Scientist: The target is an HMA domain-containing protein from Cytophagales, possibly just one domain of it: MSIILFVTNIQHSDLEMLGAVLGDIPGVVKWTIDLEDCDHVLRIVGNGVCSDMLQGKLNEAGFTCRRMLDS

The starting design is an antibody Fv: VH: EVQLQQSGAELVKPGASVKLSCKASGYTSKYGYFHWVKQRPGRGLEWIGRINTRSGDTKYNLKFKSKATLTVDKPSSTAYMQLSSLTSEDSAVYYCARDDYTEESYNLYWGQGTTLTVSS VL: QAVVTQESALTTSPGETVTLTCRSSTGINPYLSEPNWVQEKPRHLFTGLIGGFGSRVPGVPARFSGSLIGNKAALTITGAQTEDEAIYFCALYSNSRYVFGGGTKLTVL

Backbone model:
């Protein structure tokens, strides 16, 4: 299990599409998003997923996202 | 692990202001929020607001928007809450809490609380 | 605007399994919200138990677990101990905000 954070441009109106995209990705277990945060932080819990693949899938769906780095 | 050290108890007069502090250490993520929570006997816990540790962005519970002002000093990892125009209704224990995440967990850590007594 | 509701009190015995529940008046959307659990012991000792995605806070005994059951959040104590007598708050995280339930007083007899 890993937790991956992205800074995004996701809006409330995008949630249905976001759910569909993430639901199609094997290994995504849960996700939440802070729409009231200035970075619109998306948190993903996954098993056997990598951040580059997740970012690629989200970008293909039209979402701007980048990994929120710890340091 | 995350540790939060809050400032000591305060005894103040009505109408004054007070600034409470909360210093964090042992966290792994620079991204996170400091949250402030009020506890009065019989009133449960009330969320006051939070401040983003990276950006300084704040959100408040509407009940506290004119009462509390949240700031953070990033170099010292210290959050502050100023309470203004104090009344006896502000007498309470105030907690800070900070989230921290790793690749395996996302948890909320609590300070020890600061007792504020507003008395004439 | 959400109201978070918990049982006001529950009684159990040492060794028993007990489950505390947490419900939001607007429902718990697993994609927008994450229930957290906090223990209050005497002298205002607050300890996080269960954080985001059901993660156990370091140092919390393995008998504590968090889950979603239907449209409710649940804290389960498997094999309750006398020291588990405390007040347990549900803290519903959503959009960088918390809403607290009224707390459940757990008595262990």
């Amino acid at each position: 299990m890993s937790i991956i954070l992205f800074v995004t441009n996701i809006q409330h109106s995008d949630l249905e599409m976001l759910g569909a995209v993430l639901g199609d990705i094997p290994g995504v277990v849960k996700w939440t998003i802070d729409l009231e945060d200035c970075d619109h932080v998306l948190r993903i819990v996954g098993n056997g997923v990598c951040s580059d693949m997740l970012q690629g899938k989200l970008n293909e769906a039209g979402f701007t996202c980048r990994r929120m780095l710890d340091s | 692990e995350v540790q939060l050290q809050q400032s000591g108890a305060e005894l103040v007069k009505p109408g004054a202001s007070v600034k409470l502090s909360c210093k964090a250490s042992g966290y792994t993520s620079k991204y996170g929020y400091f949250h402030w929570v009020k506890q009065r006997p019989g009133r449960g816990l009330e969320w006051i607001g939070r401040i983003n540790t990276r950006s300084g962005d704040t959100k408040y519970n509407l009940k506290f928007k004119s009462k509390a002002t949240l700031t953070v000093d990033k170099p010292s990892s210290t959050a502050y809450m100023q309470l203004s125009s104090l009344t006896s209704e502000d007498s309470a224990v105030y907690y800070c809490a900070r989230d921290d995440y790793t690749e395996e967990s996302y948890n909320l850590y609590w300070g020890q609380g600061t007792t504020l007594t507003v008395s004439s | 605007q959400a109201v978070v509701t918990q049982e006001s009190a529950l009684t159990t015995s040492p060794g028993e399994t007990v489950t505390l529940t947490c419900r939001s008046s607007t429902g718990i959307n697993p994609y927008l919200s994450e229930p957290n659990w906090v223990q209050e012991k005497p002298r205002h000792l607050f300890t996080g138990l269960i954080g985001g995605f059901g993660s156990r806070v370091p140092g919390v005994p393995a008998r504590f677990s968090g889950s979603l059951i239907g449209n409710k959040a649940a804290l389960t104590i498997t094999g309750a101990q006398t020291e588990d007598e405390a007040i347990y708050f549900c803290a519903l995280y959503s959009n960088s905000r918390y809403v607290f339930g009224g707390g459940t007083k757990l008595t262990v007899l």

How does it sit?

Colleague: It lies across the target's strands and an acidic loop, D34 to D39. H: and L: mark heavy and light chain residues, numbered sequentially along each chain, and target residues have no prefix. L:F53 rests on K30, W31, T32, R43 and V45, while H:Y31 covers L5, V41 and M68. CDR-H2 and CDR-L3 meet the acidic loop, and H:E103 pairs with R67. All structures and binding effects here are a model's predictions, untested by any assay.

Scientist: What does Y to N at position L:31 do?

Colleague: It is predicted to boost binding. In CDR-L1, the tyrosine only leans on W31. Asparagine keeps that contact and hydrogen-bonds to the W31 backbone, while its own backbone bonds to that of I33. A short amide seems well suited to this strand's exposed backbone. The variant becomes the parent for further replacements.

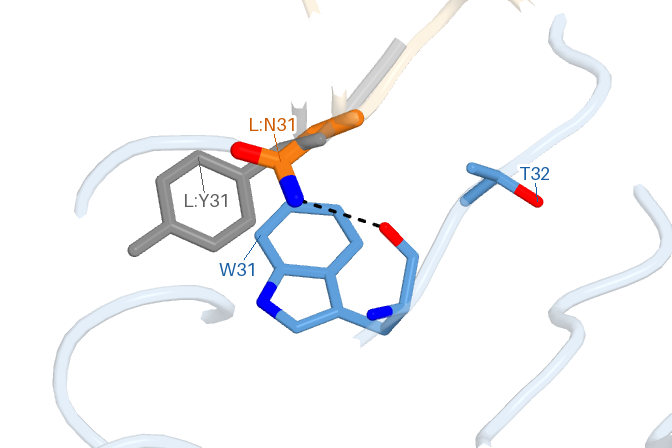
Y to N at position L:31 beside target W31 and T32, with the old side chain gray, the new one orange and target residues blue. Each close-up shows one of several predicted models, with close polar atoms joined by dashes; the text counts only contacts that most of the models share.

Scientist: What about S to W at position L:55 with Y to R at position L:93?

Colleague: Predicted affinity rises sharply. In CDR-L2, serine has no steady contact, whereas tryptophan reaches hydrophobic I3. In CDR-L3, arginine turns tyrosine's hydrogen bond with D34 into a salt bridge, and H:Y101 also bonds to D34. Both replacements make chemical sense, though this variant cannot divide the credit. Both are carried forward.

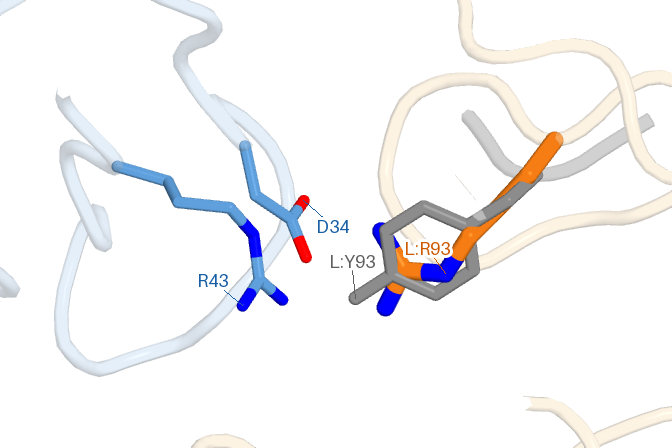
Y to R at position L:93, with target D34 and R43.

Scientist: And S to K at position H:29?

Colleague: Predicted affinity is much lower. This CDR-H1 serine hydrogen-bonds to D70, but lysine finds no lasting partner despite its complementary charge. H:Y101 also loses its bond to D34. The long side chain may fit poorly here, and serine stays.

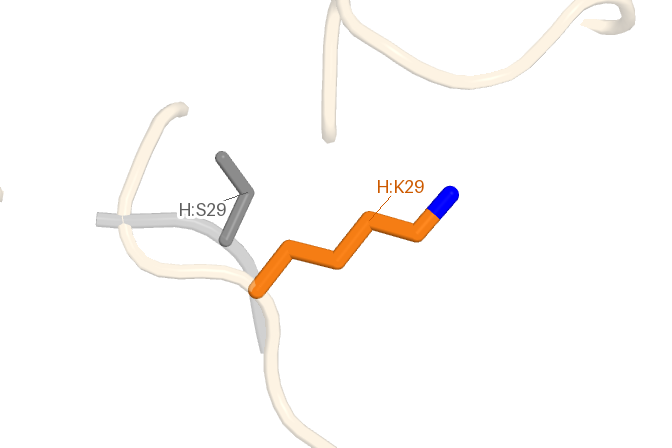
S to K at position H:29, with the old binder laid onto the new pose and no target residue near enough to draw.

Scientist: Next door, how does K to S at position H:30 fare?

Colleague: It is predicted to diminish binding. Lysine lies against D70 and bonds to it through the binder's backbone. Serine loses both interactions, and the H:S29 bond to D70 goes too. Lysine's length and charge may help hold the loop there, so the parent keeps it.

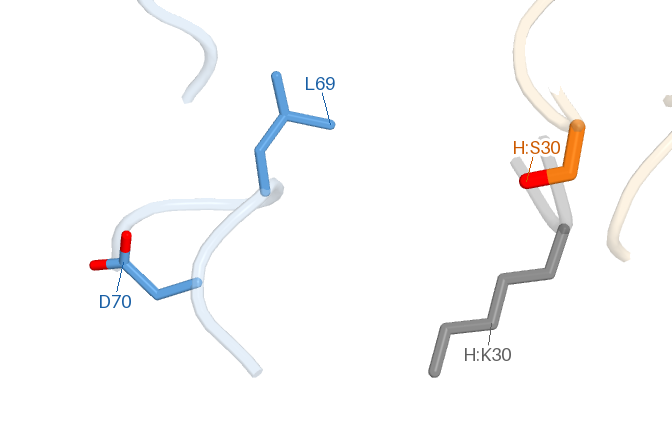
K to S at position H:30, near target L69 and D70.

Scientist: What happens with N to Y at position H:52?

Colleague: Predicted affinity is higher. The CDR-H2 asparagine hydrogen-bonds to D37. Tyrosine instead bonds to D39 and lays its ring against C38 and D39, probably covering more of the acidic loop while still supplying a donor. This is the new parent.

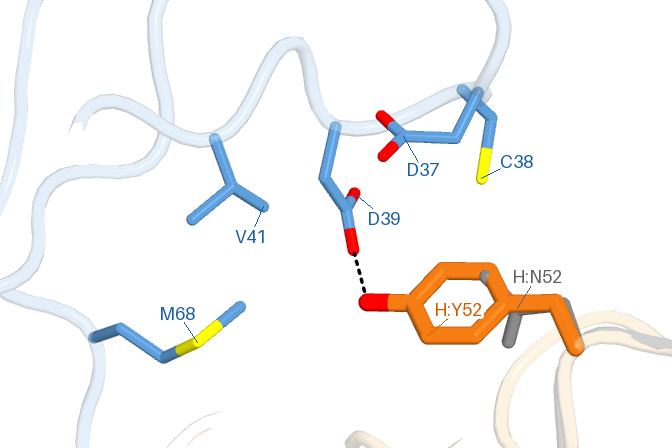
N to Y at position H:52, with target D37, C38, D39, V41 and M68.

Scientist: And R to N at position L:93?

Colleague: Predicted affinity falls steeply. Asparagine, short and neutral, loses the D34 salt bridge and makes no steady contact, and H:Y101 lets go of D34 too. New bonds from L:S96 to D34 apparently cannot compensate. Arginine stays.

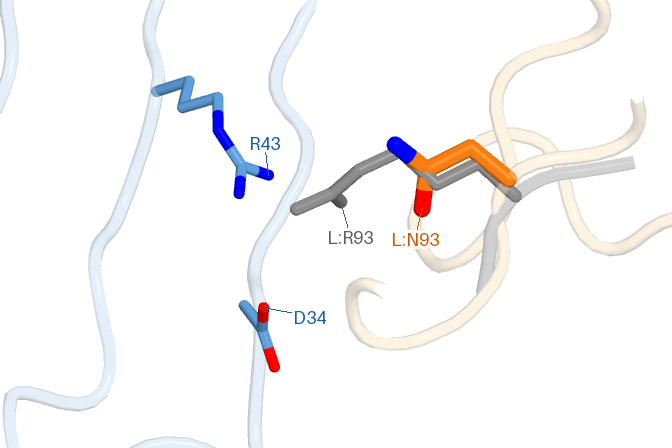
R to N at position L:93, with target D34 and R43.

Scientist: How about S to A at position H:29?

Colleague: Predicted affinity is essentially unchanged. In this parent, serine only grazes D70, and alanine has no stable contact. The hydroxyl looks dispensable when the side chain stays small. The parent remains as it is.

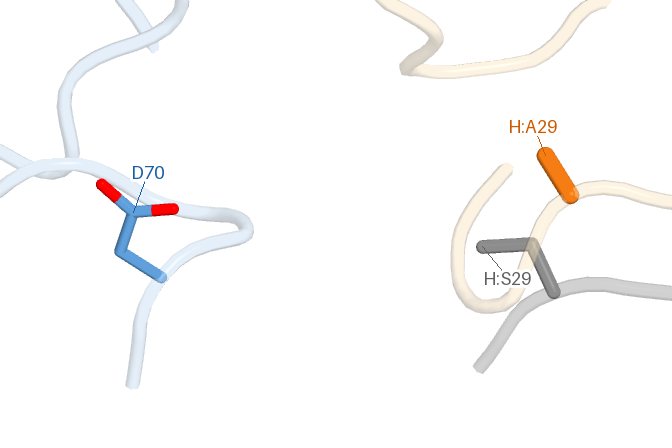
S to A at position H:29, beside target D70.

Scientist: What comes of E to D at position H:103 together with N to Y at position L:31?

Colleague: The pair is predicted to diminish binding. In CDR-H3, glutamate touches L5 and bridges to R67, while aspartate, one carbon shorter, does neither. The restored tyrosine keeps the W31 contact and I33 backbone pairing but lacks the bond to the W31 backbone. Either loss could matter, and neither replacement is kept.

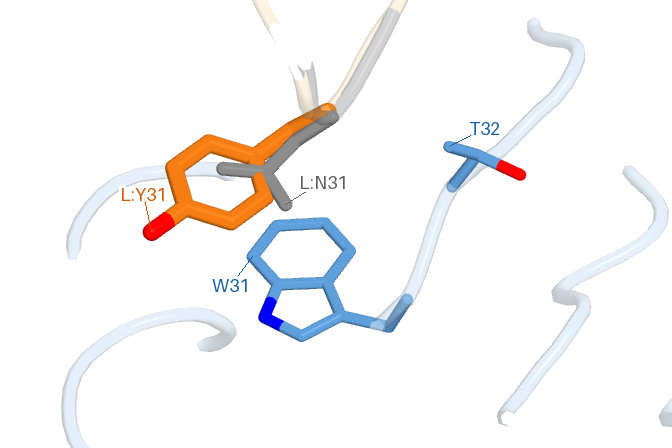
N to Y at position L:31, beside target W31 and T32.

Scientist: And Y to F at position H:31?

Colleague: Predicted affinity is lower. In the parent, this CDR-H1 tyrosine sits on M68 and hydrogen-bonds to the L69 backbone. Phenylalanine touches M68, L69 and D70 but has no hydroxyl to offer, and the salt bridges from H:E103 to R67 and L:E34 to R43 disappear. The polar anchor probably matters, so tyrosine stays.

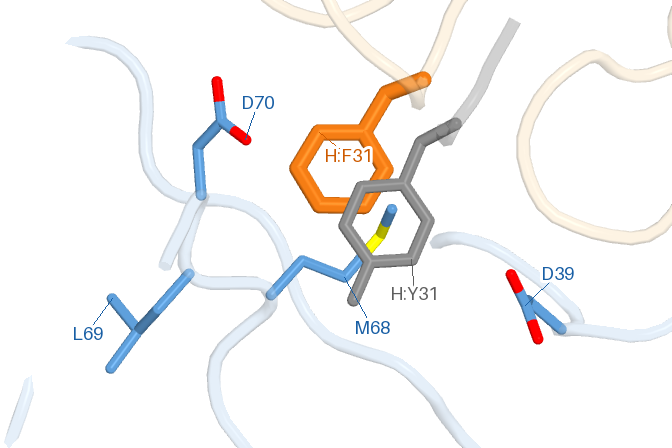
Y to F at position H:31, with target D39, M68, L69 and D70.

Scientist: What about S to R at position H:105 with S to D at position L:96?

Colleague: Together they are predicted to diminish binding greatly. The serines only brush I3 and D34, respectively. Arginine finds no partner from CDR-H3, and aspartate puts a negative charge in CDR-L3 beside D34, E36 and D37. Repulsion is plausible, but the two effects cannot be separated. Both serines stay.

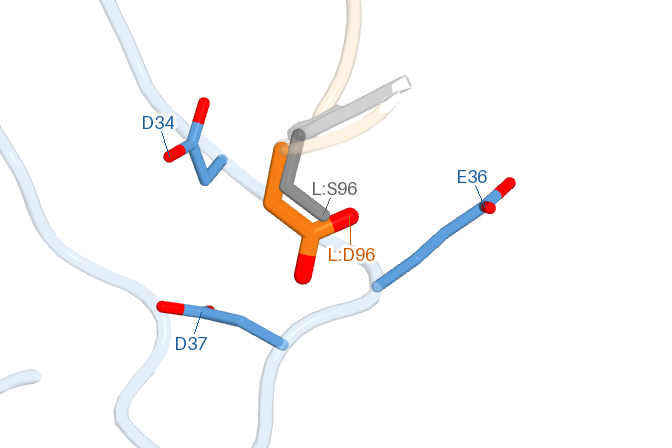
S to D at position L:96, near target D34, E36 and D37.

Scientist: And S to G at position H:29 plus S to R at position H:55?

Colleague: Predicted affinity holds about level. Glycine gives up only a faint D70 contact. In CDR-H2, serine scarcely reaches C38, whereas arginine rests on it and forms a salt bridge with D39. However, H:R54 now sits near the like-charged R66 and H:Y27 loses its D70 bond, so gains and losses may cancel. Neither replacement is adopted.

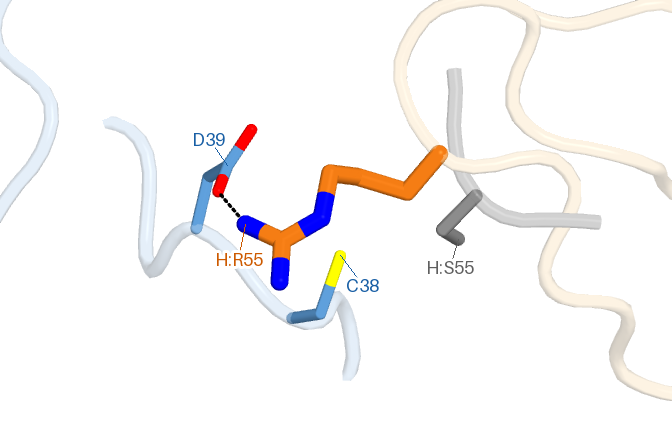
S to R at position H:55, with target C38 and D39.

Scientist: How does Y to W at position H:31 compare?

Colleague: Predicted affinity is about the same. Tryptophan keeps the M68 contact and the bond to the L69 backbone, and adds contact with V7 and L69. That suggests either aromatic donor can serve, with no evident reward for extra bulk. The parent keeps tyrosine.

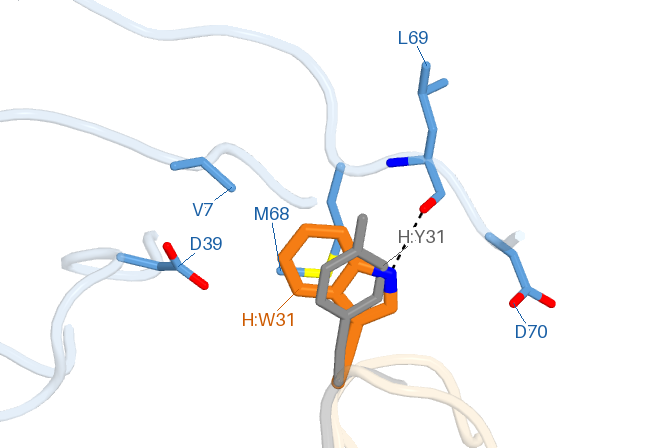
Y to W at position H:31, with target V7, D39, M68, L69 and D70.

Scientist: And Y to I at position H:31?

Colleague: Predicted affinity falls. Isoleucine contacts L5, M68 and D70 but, like phenylalanine, loses the L69 backbone bond. Hydrophobic contact alone seems insufficient, and the variant is set aside.

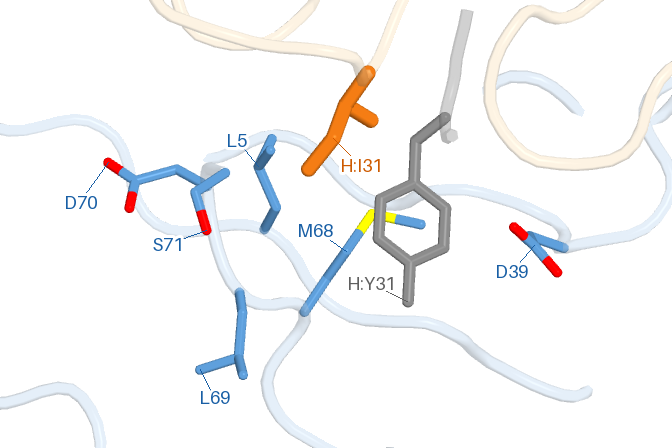
Y to I at position H:31, with target L5, D39, M68, L69, D70 and S71.

Scientist: What does R to Q at position L:93 do?

Colleague: It is predicted to diminish binding severely. Glutamine is longer than asparagine, yet it too has no steady contact, and both the salt bridge and the H:Y101 contacts with D34 vanish. The site appears to need arginine's charge and reach, so it stays.

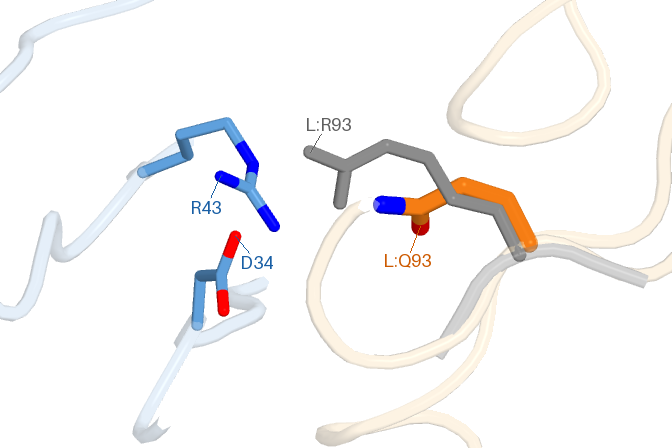
R to Q at position L:93, with target D34 and R43.

Scientist: And N to Y at position L:95?

Colleague: Predicted affinity is far lower. This CDR-L3 asparagine bonds to the L35 backbone and touches E36. Tyrosine spreads over D34, L35 and E36 without that bond, and L:F53 loses its backbone bond to K30. Broader contact seems a poor trade for a well-placed amide, and asparagine is retained.

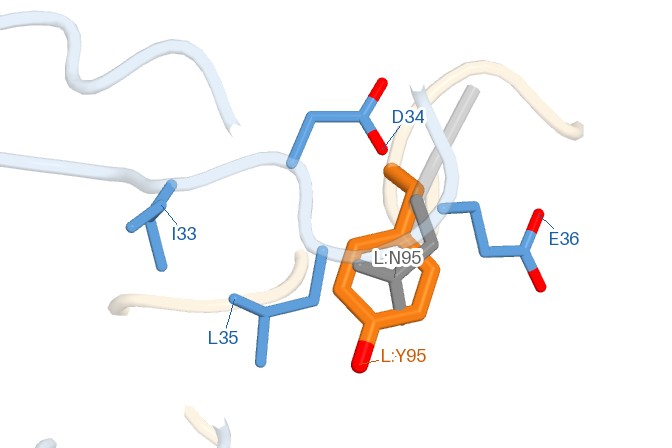
N to Y at position L:95, along target I33, D34, L35 and E36.

Scientist: How about N to T at position L:31?

Colleague: Predicted affinity falls a long way. Threonine still touches W31 but loses the hydrogen bonds to the W31 and I33 backbones. Its short, branched side chain probably cannot reproduce the amide's geometry. The parent is unchanged.

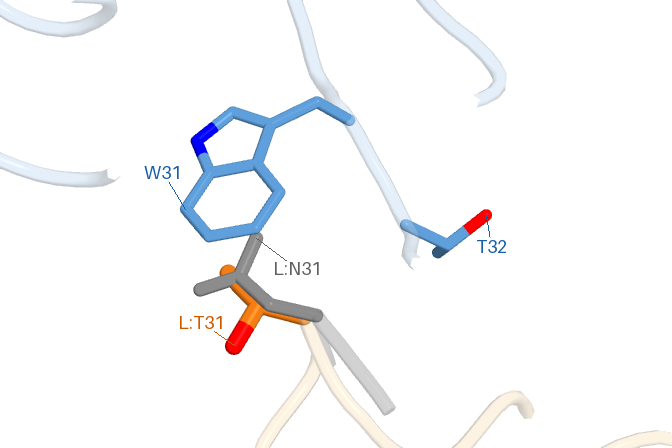
N to T at position L:31, beside target W31 and T32.

Scientist: And S to R at position H:29?

Colleague: Predicted affinity is much lower. Where serine barely reaches D70, arginine lies against it and forms a salt bridge, so the local contacts do not explain the result. Elsewhere, H:R50 and H:K59 lose E36, and H:Y101 no longer rests on D34. As with lysine, a long basic side chain may unsettle the fit. Serine stays.

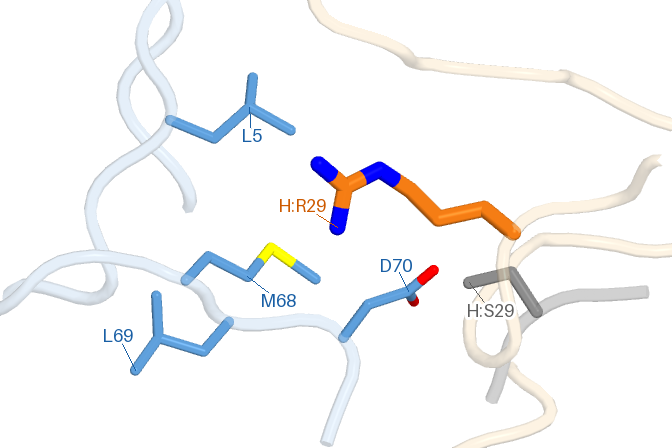
S to R at position H:29, with target L5, M68, L69 and D70.

Scientist: Which design is best overall?

Colleague: The parent carrying H:Y52, L:N31, L:W55 and L:R93. Its predicted affinity is far higher than the starting design's, and its interface is modelled with confidence.

Its sequence is: VH: EVQLQQSGAELVKPGASVKLSCKASGYTSKYGYFHWVKQRPGRGLEWIGRIYTRSGDTKYNLKFKSKATLTVDKPSSTAYMQLSSLTSEDSAVYYCARDDYTEESYNLYWGQGTTLTVSS VL: QAVVTQESALTTSPGETVTLTCRSSTGINPNLSEPNWVQEKPRHLFTGLIGGFGWRVPGVPARFSGSLIGNKAALTITGAQTEDEAIYFCALRSNSRYVFGGGTKLTVL

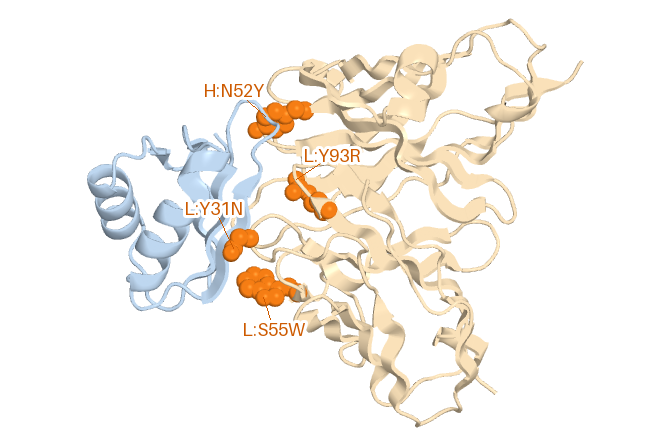
The whole final complex, with the target pale blue, the binder pale orange and side chains that differ from the start as orange spheres.

Scientist: So what does this target want from a binder?

Colleague: The predictions favor arginine at L:93 facing D34, with H:Y101 alongside, and tyrosine at H:52 against C38 and D39. They favor side chains that bond to exposed target backbone: asparagine at L:31 for W31, asparagine at L:95 for L35, and tyrosine or tryptophan at H:31 for L69. Lysine is preferred to serine at H:30. L:F53 and L:W55 cover the strands around I3 and V45, and H:E103 reaches R67, though their individual contributions are not isolated.

The predictions argue against long basic residues at H:29, neutral amides at L:93, and giving up a hydrogen bond to the target's backbone for more packing. Extra negative charge beside the acidic loop is also suspect, though that evidence comes from a paired replacement.